A tryptophan, accompanied by a phenylalanine, a pair of leucines and a scattering of acidic residues, marked the binding site on the target, an SH3 domain-containing protein from the leotiomyceta fungi. The binder was a nanobody (VHH) of 125 residues. All structures and binding outcomes here came from computer prediction, and none was measured.

Target sequence: MATPGDILVVVHEFQARSPDELTLARGERIELIESDQEFGDGWYLGRNIETNDSGLFPEGTQQPPPPPSC

Starting nanobody: QVQLVESGGGSVQAGGSLRLSCAASGNLFSFHRMGWFRQGPGKEREGVASIEVIDGGTYYTDSVKGRFTISQDNAKNTIYLQMNSLKPEDTAMYFCAGRRLVRDPNGKLVLKVYWGRGTQVTVSS

Backbone model:
């Protein structure tokens, strides 16, 4: 499970349907801001590092960060 | 300023039906997702059904699939839960909830969930 502050890499594109959602292009990096614990519906709040836009994006569009070196 | 007001709860015999309503004080499209939760006697609150406001996509917990239907009426800024074939185990306080993406005073985006007061549903055998 990704945690706030993680950097994720987009592996499946997503087109925002509203101003609240974050458009994702394959290969972009997303900083995870928070996950929704109440609804458990697989939506996250994040920031696209390449564009500096923030918004909601669905789980399954990104990969977890690599393990720490050491 | 955001208010969610539930109505339609009550007592019914097993096999009966009820329709819950949740009226929002503002535009439904200010929420990304709305839904219903319930808390039965001695149990933790659990999700029952939810709807993505923009496209109408629905989710149901397994125990209510085929019996409950969530819907929205955008003109009335209201969501509904149609509960059919009710069972005693459906007895619970039912809460409406809505999730919004909001900016805090520093301009930072955060998720915020708004809750109604709840409406009691009691199903007798």
């Amino acid at each position: 499970m990704a945690t706030p502050g993680d950097i994720l890499v987009v592996v499946h594109e997503f087109q925002a349907r509203s101003p609240d959602e974050l458009t994702l292009a394959r290969g972009e990096r997303i900083e995870l801001i928070e996950s929704d614990q109440e609804f458990g519906d697989g939506w996250y709040l994040g920031r696209n590092i390449e564009t500096n836009d923030s918004g909601l994006f669905p789980e399954g569009t990104q990969q977890p960060p690599p393990p720490p070196s050491c | 300023q955001v208010q969610l007001v539930e109505s339609g709860g009550g007592s019914v015999q097993a096999g009966g039906s009820l329709r819950l309503s949740c009226a929002a004080s503002g535009n439904l499209f200010s929420f990304h997702r709305m839904g219903w939760f319930r808390q039965g006697p001695g149990k933790e609150r659990e999700g029952v059904a939810s709807i993505e406001v923009i496209d109408g996509g629905t989710y149901y917990t397994d125990s209510v699939k085929g019996r409950f239907t969530i819907s929205q009426d955008n003109a009335k800024n209201t969501i509904y839960l149609q509960m059919n074939s009710l069972k005693p185990e459906d007895t619970a306080m039912y809460f409406c909830a809505g999730r919004r993406l909001v900016r805090d005073p520093n301009g930072k985006l955060v998720l915020k969930v708004y809750w109604g007061r709840g409406t009691q549903v009691t199903v007798s055998s």

Residues are numbered sequentially along each chain, without an antibody numbering scheme. Mutations were always in the nanobody, and the partners they touched belong to the target. Each variant was made from the parent, the best design up to that point, and compared with it.

The target's W43, L45 and L56 lay on strands, as did E34 and S54, while loops supplied F39, the basic R17 and the acidic D20, E21, D36, E38 and D41. In the starting model, the nanobody's CDR1 reached E21, F39, D41, W43 and L56, and CDR2 met R17, S18 and W43. CDR3 stretched from D20 across the leucines to F39, where framework residues joined it.

The first variant combined E52R in CDR2 with L101Y and L109Y in CDR3. E52 had formed a salt bridge with R17 and both hydrogen-bonded to and packed on W43; L101 had touched D20 and L45, and L109 had touched S54. It underperformed in silico. The model could not place it with confidence, so repulsion between the new arginine and the target's R17, or crowding by the tyrosines, remained conjecture.

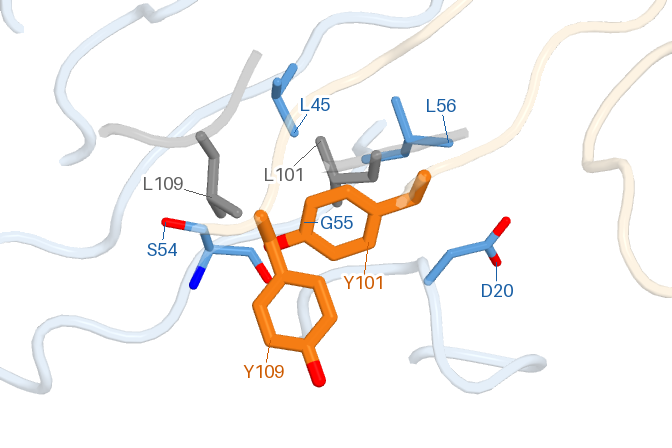
L101Y and L109Y near the target's D20, L45 and S54, with old side chains in gray, new ones in orange and target residues in blue. Each close-up shows one of several predicted models, with close polar atoms joined by dashes; only those that persist from model to model count as bonds in the text.

L109D and L111Y were tried together in CDR3. L109 had rested on S54, while L111 had packed against E34, L45 and L56 and made a backbone hydrogen bond to E34. By the model, this variant was far less likely to bind, and no reliable pose emerged. An extra negative charge near an acidic surface and a bulky ring at 111 were both plausible causes.

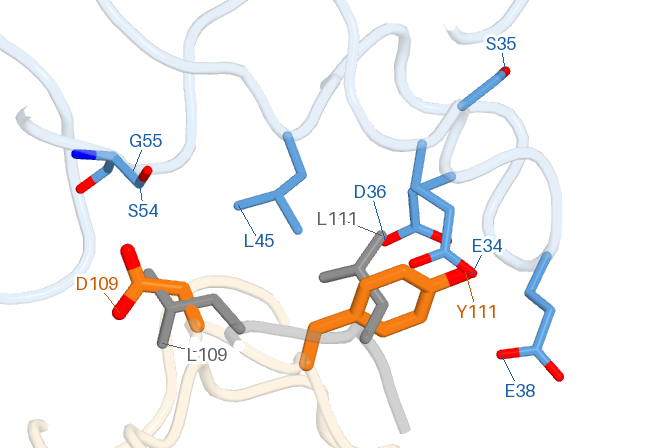
L111Y and L109D with the target's E34, D36, L45 and S54.

Another variant carried D55N in CDR2 with G98N and L111V in CDR3. D55 had paired with R17, G98 had only grazed F39, and L111 had lain on E34 and the leucines. Predicted affinity fell steeply, and the docking was uncertain. The mutations removed a charge, enlarged a glycine and shortened a hydrophobic side chain, and their effects could not be separated.

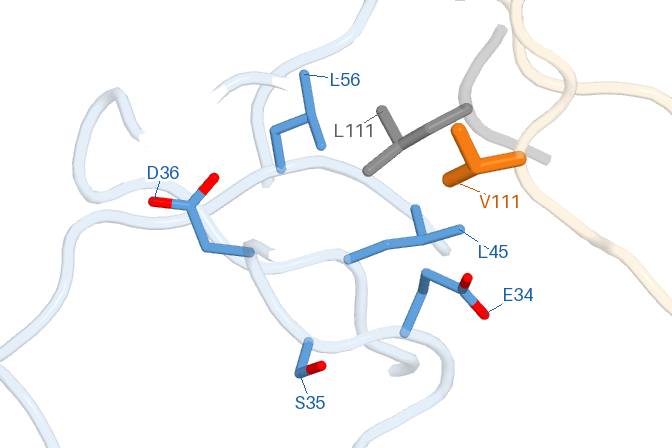
L111V with the target's E34, D36, L45 and L56.

L111R alone replaced the leucine that sat against E34, L45 and L56. It was predicted to be strongly deleterious. With no trustworthy pose, the reason could only be inferred: despite the acids nearby, a long, charged side chain probably suited the nonpolar leucine patch poorly.

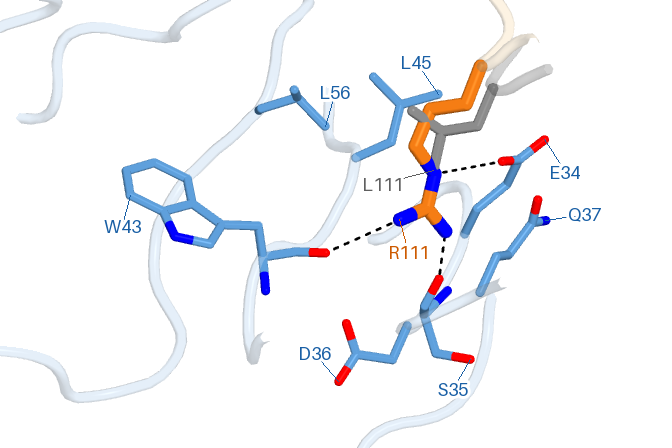
L111R among the target's E34, D36, W43, L45 and L56.

K108R changed a CDR3 lysine that had no stable contact with the target. The mutation was predicted to be neutral. The arginine found no lasting partner either, as might be expected for a conservative swap outside the interface.

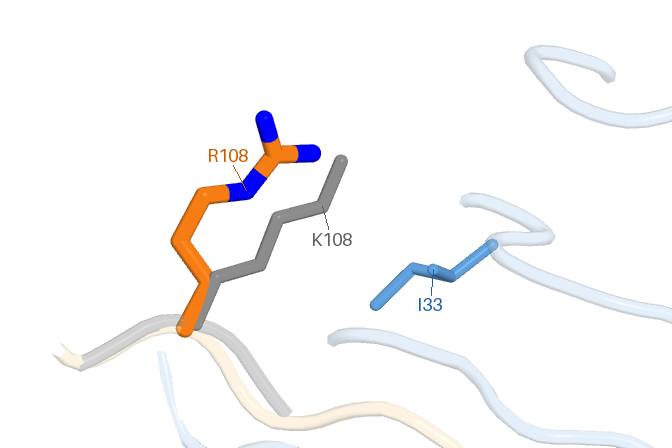
K108R and the target's I33.

V110R altered a CDR3 valine that had only brushed E34 and L45. This variant outperformed the parent in silico and replaced it. The arginine made similarly faint contact with I33, E34 and L45, while the target's L56 gained contact with the nanobody's L101 and lost it with L111. The contacts did not clearly explain the gain, although a polar residue may have suited this peripheral spot better than valine.

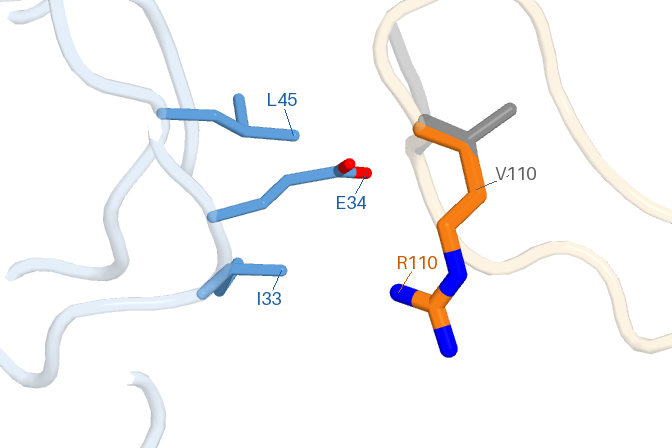
V110R beside the target's I33, E34 and L45.

L111I exchanged the leucine, which in the new parent packed on E34, D36 and L45, for its isomer. Predicted affinity rose, and the mutation was carried forward. Isoleucine kept those contacts and the backbone hydrogen bond to E34, and it also reached L56. Elsewhere the nanobody's R99 came to pack on W43 and its W115 hydrogen-bonded to E38, while its F37 and R45 lost E38 and its S50 lost F39. With size and hydrophobicity unchanged, the branching of isoleucine probably fitted the patch better.

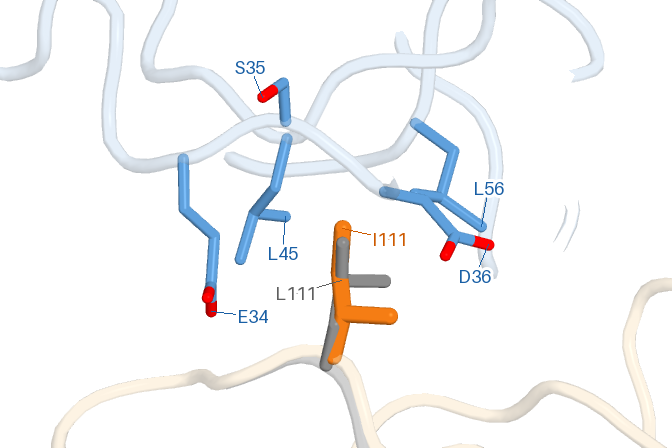
L111I against the target's E34, D36, L45 and L56.

L101V shortened the CDR3 leucine that touched D20, L45 and L56. The change was computed to be unfavorable. Valine kept the same partners, while the nanobody's I54 lost S18 and its W115 gained packing on E38. The smaller side chain may have filled the space over the leucines less snugly, though the contacts alone did not show this.

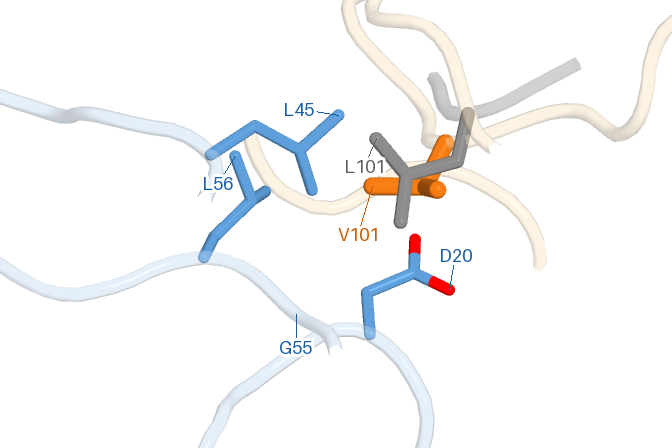
L101V with the target's D20, L45 and L56.

G57E added an acid to CDR2 in place of a glycine that made no steady contact. Predicted affinity hardly moved, and the parent was kept. The glutamate had no consistent partner, which probably explained its lack of effect, and the nanobody's I54 lost its packing on R17.

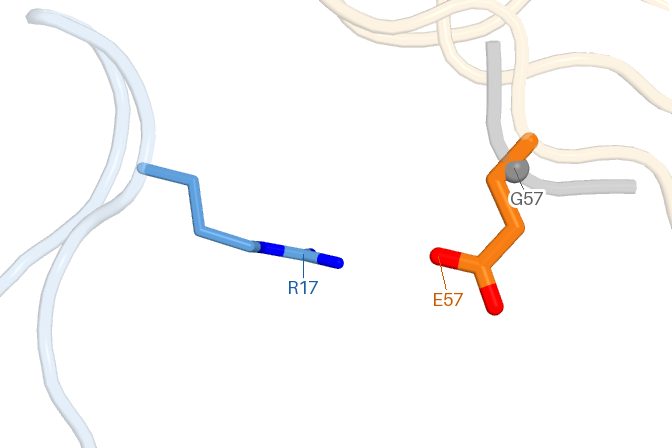
G57E and the target's R17.

G57E was then combined with R33K in CDR1 and R100M in CDR3. R33 had packed on F39 and D41 and formed a salt bridge with D41, whereas G57 and R100 had no regular partners. The model rated the variant more likely to bind, and all three mutations entered the parent. K33 retained the salt bridge and the F39 contact but no longer packed on D41; E57 and M100 made no steady contacts. Since G57E alone had been neutral, the other two were the likelier contributors, but the contacts offered no explanation.

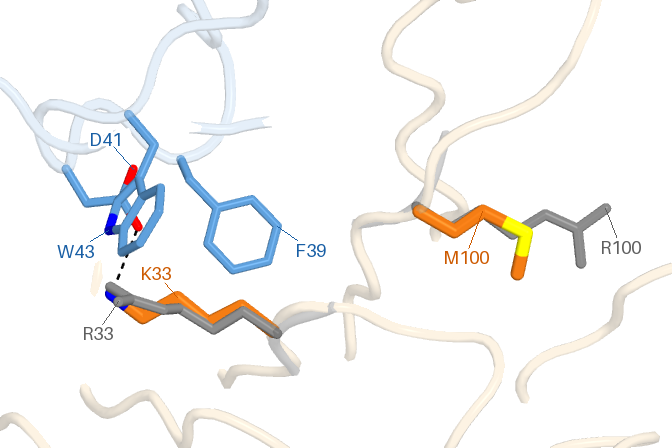
R33K and R100M with the target's F39, D41 and W43.

V53P in CDR2 was tested with R99K and L101V in CDR3. V53 had no stable contact, R99 had packed on D36, F39 and W43 and formed salt bridges with D36 and D41, and L101 had covered D20, L45 and L56. The combination underperformed in silico. K99 preserved the salt bridges but lost W43, V101 kept its partners, and P53 remained uninvolved. L101V had already been unfavorable alone, so the result said little about lysine or proline.

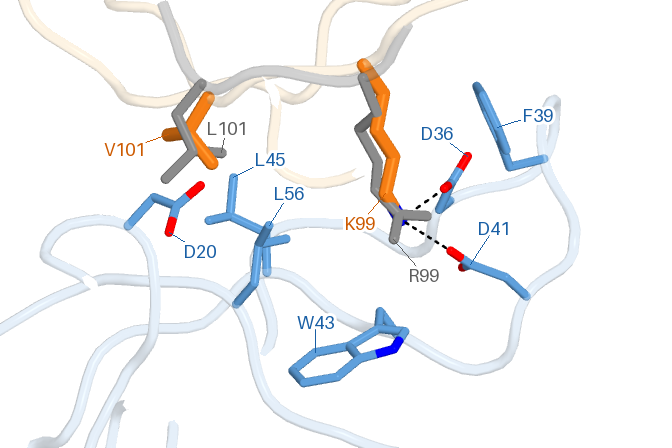
R99K and L101V with the target's D20, D36, F39, D41, W43 and L45.

A97V and I111K both lay in CDR3, where A97 had packed on F39 and I111 on E34, D36, L45 and L56. The pair was computed to be highly unfavorable. V97 still touched F39, and K111 gained a salt bridge with E38 and hydrogen bonds to the backbone of S35 and W43. The nanobody's E52 regained W43, but its R99 lost D36 and packed on E38, and its W115 lost the hydrogen bond to E38. As with arginine, a charge at 111 probably cost more than its polar contacts returned, although A97V may have contributed.

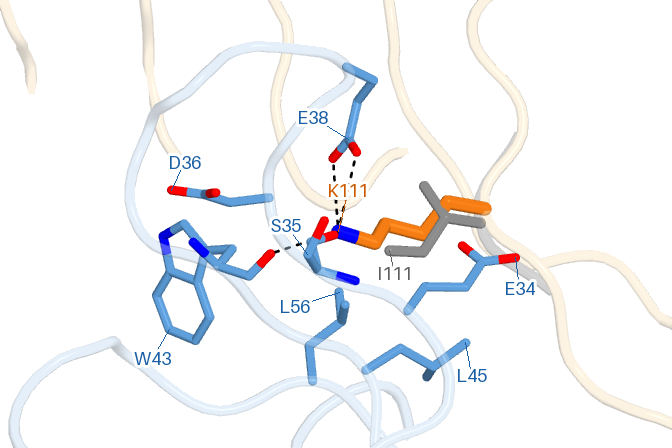
I111K among the target's E34, S35, D36, E38, W43 and L45.

E52Y and I54H changed CDR2 together. In the parent, E52 had formed a salt bridge with R17, and I54 had packed on R17 and S18. The pair was predicted to be beneficial and was adopted. Y52 packed on and hydrogen-bonded to W43, and H54 lay against S18 and P19. The nanobody's previously idle E57 now paired with R17, and its H32 added contact with D20. The likely advantage was an aromatic partner for the tryptophan while another acid took over at R17, but neither mutation was tested alone.

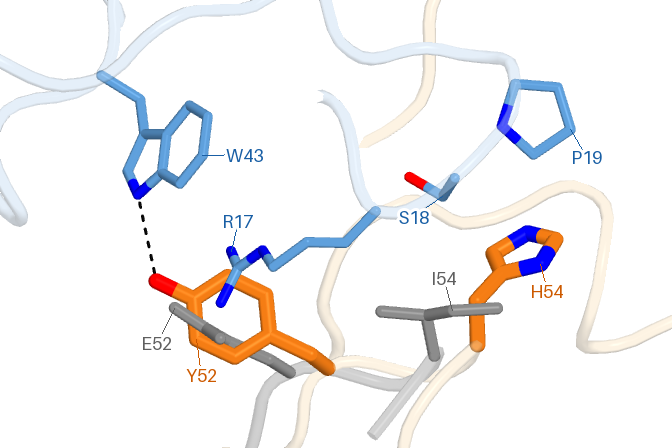
I54H and E52Y with the target's R17, S18, P19 and W43.

R110T replaced the CDR3 arginine that lightly touched I33, E34 and L45. By the model, the variant was about as likely to bind as the parent, which was retained. Threonine made a hydrogen bond to E34, suggesting that a small polar residue could serve here and that positive charge was not required.

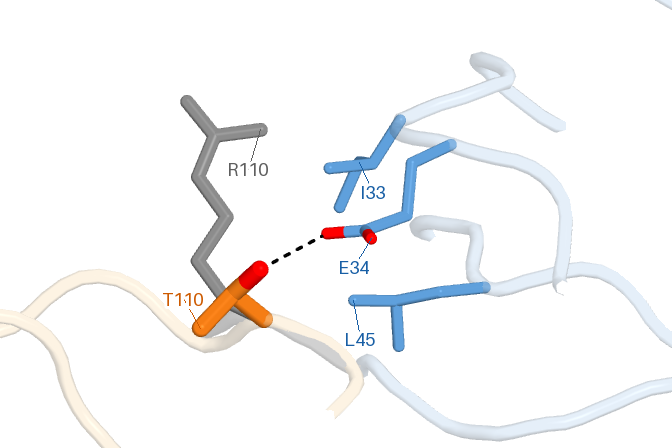
R110T beside the target's I33, E34 and L45.

L101M and I111M put methionine at two CDR3 positions. Both old residues had packed on L45 and L56, with L101 also touching D20 and I111 touching E34 and D36. Predicted affinity fell. The methionines kept these partners, M101 adding G55 and M111 adding S35 and Y44, while the nanobody's R110 packed on E34 and its L109 lost S54. Wider contact thus brought no benefit, perhaps because flexible, unbranched chains fitted less firmly.

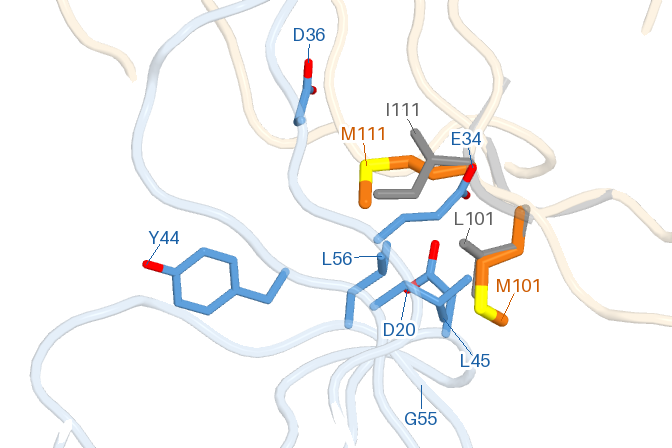
I111M and L101M with the target's D20, E34, Y44, L45, G55 and L56.

M34I in CDR1 was combined with R99H and L109Y in CDR3. M34 had been in marginal contact with F39, R99 had bridged D36 and D41 while packing on F39 and W43, and L109 had rested on S54. The variant underperformed badly in silico. H99 hydrogen-bonded to D36 and still touched F39 but lost the salt bridges and W43. Y109 added L45, I34 had no steady partner, and the nanobody's A97 lost F39. The missing charge at 99 was the most plausible cause, though it was not isolated.

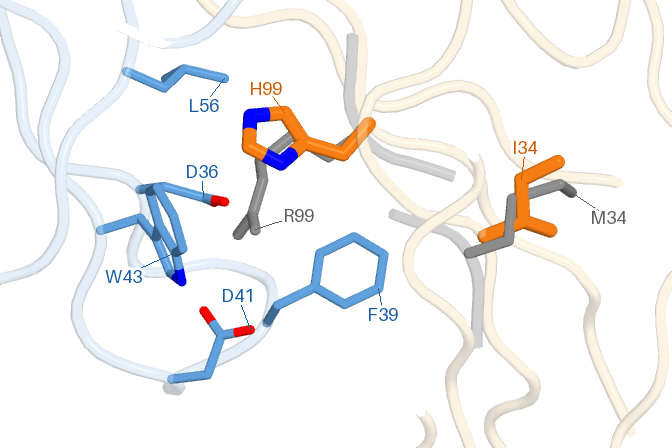
R99H and M34I with the target's D36, F39, D41 and W43.

The best design overall carried R33K, E52Y, I54H, G57E, R100M, V110R and L111I. Its interface was modelled with confidence, and it was predicted to be far more likely to bind than the starting nanobody.

Final nanobody: QVQLVESGGGSVQAGGSLRLSCAASGNLFSFHKMGWFRQGPGKEREGVASIYVHDGETYYTDSVKGRFTISQDNAKNTIYLQMNSLKPEDTAMYFCAGRMLVRDPNGKLRIKVYWGRGTQVTVSS

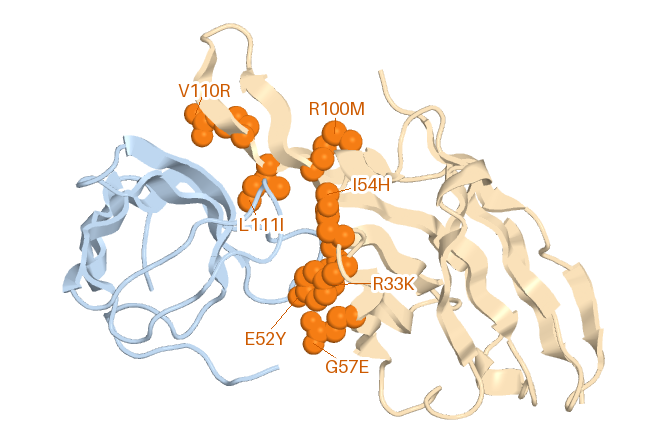
The whole final complex, with the target in pale blue, the nanobody in pale orange and the side chains that differ from the start as orange spheres.

The predictions favored branched, medium-sized hydrophobic side chains over the target's L45 and L56: isoleucine at nanobody position 111 and leucine at 101. They also favored designs with positive charges facing the target's D36 and D41, supplied by R99 and K33, and with acids facing R17, supplied by D55 and E57. The target's W43 was best served by the design that placed Y52 alongside H32 and R99, with H54 on the neighboring S18 and P19, while the nanobody's F37, A97 and V113 helped cover F39. Several of these preferences rested on combined mutations. At the margin, position 110 accepted arginine or threonine, and 108 lysine or arginine.

The clearest things to avoid, by the model, were a positive charge at 111 and shortening 101 to valine. Tyrosine or methionine at either position, valine at 111, and replacements of R99 or L109 appeared only in unfavorable combinations, so they called for caution without being individually ruled out.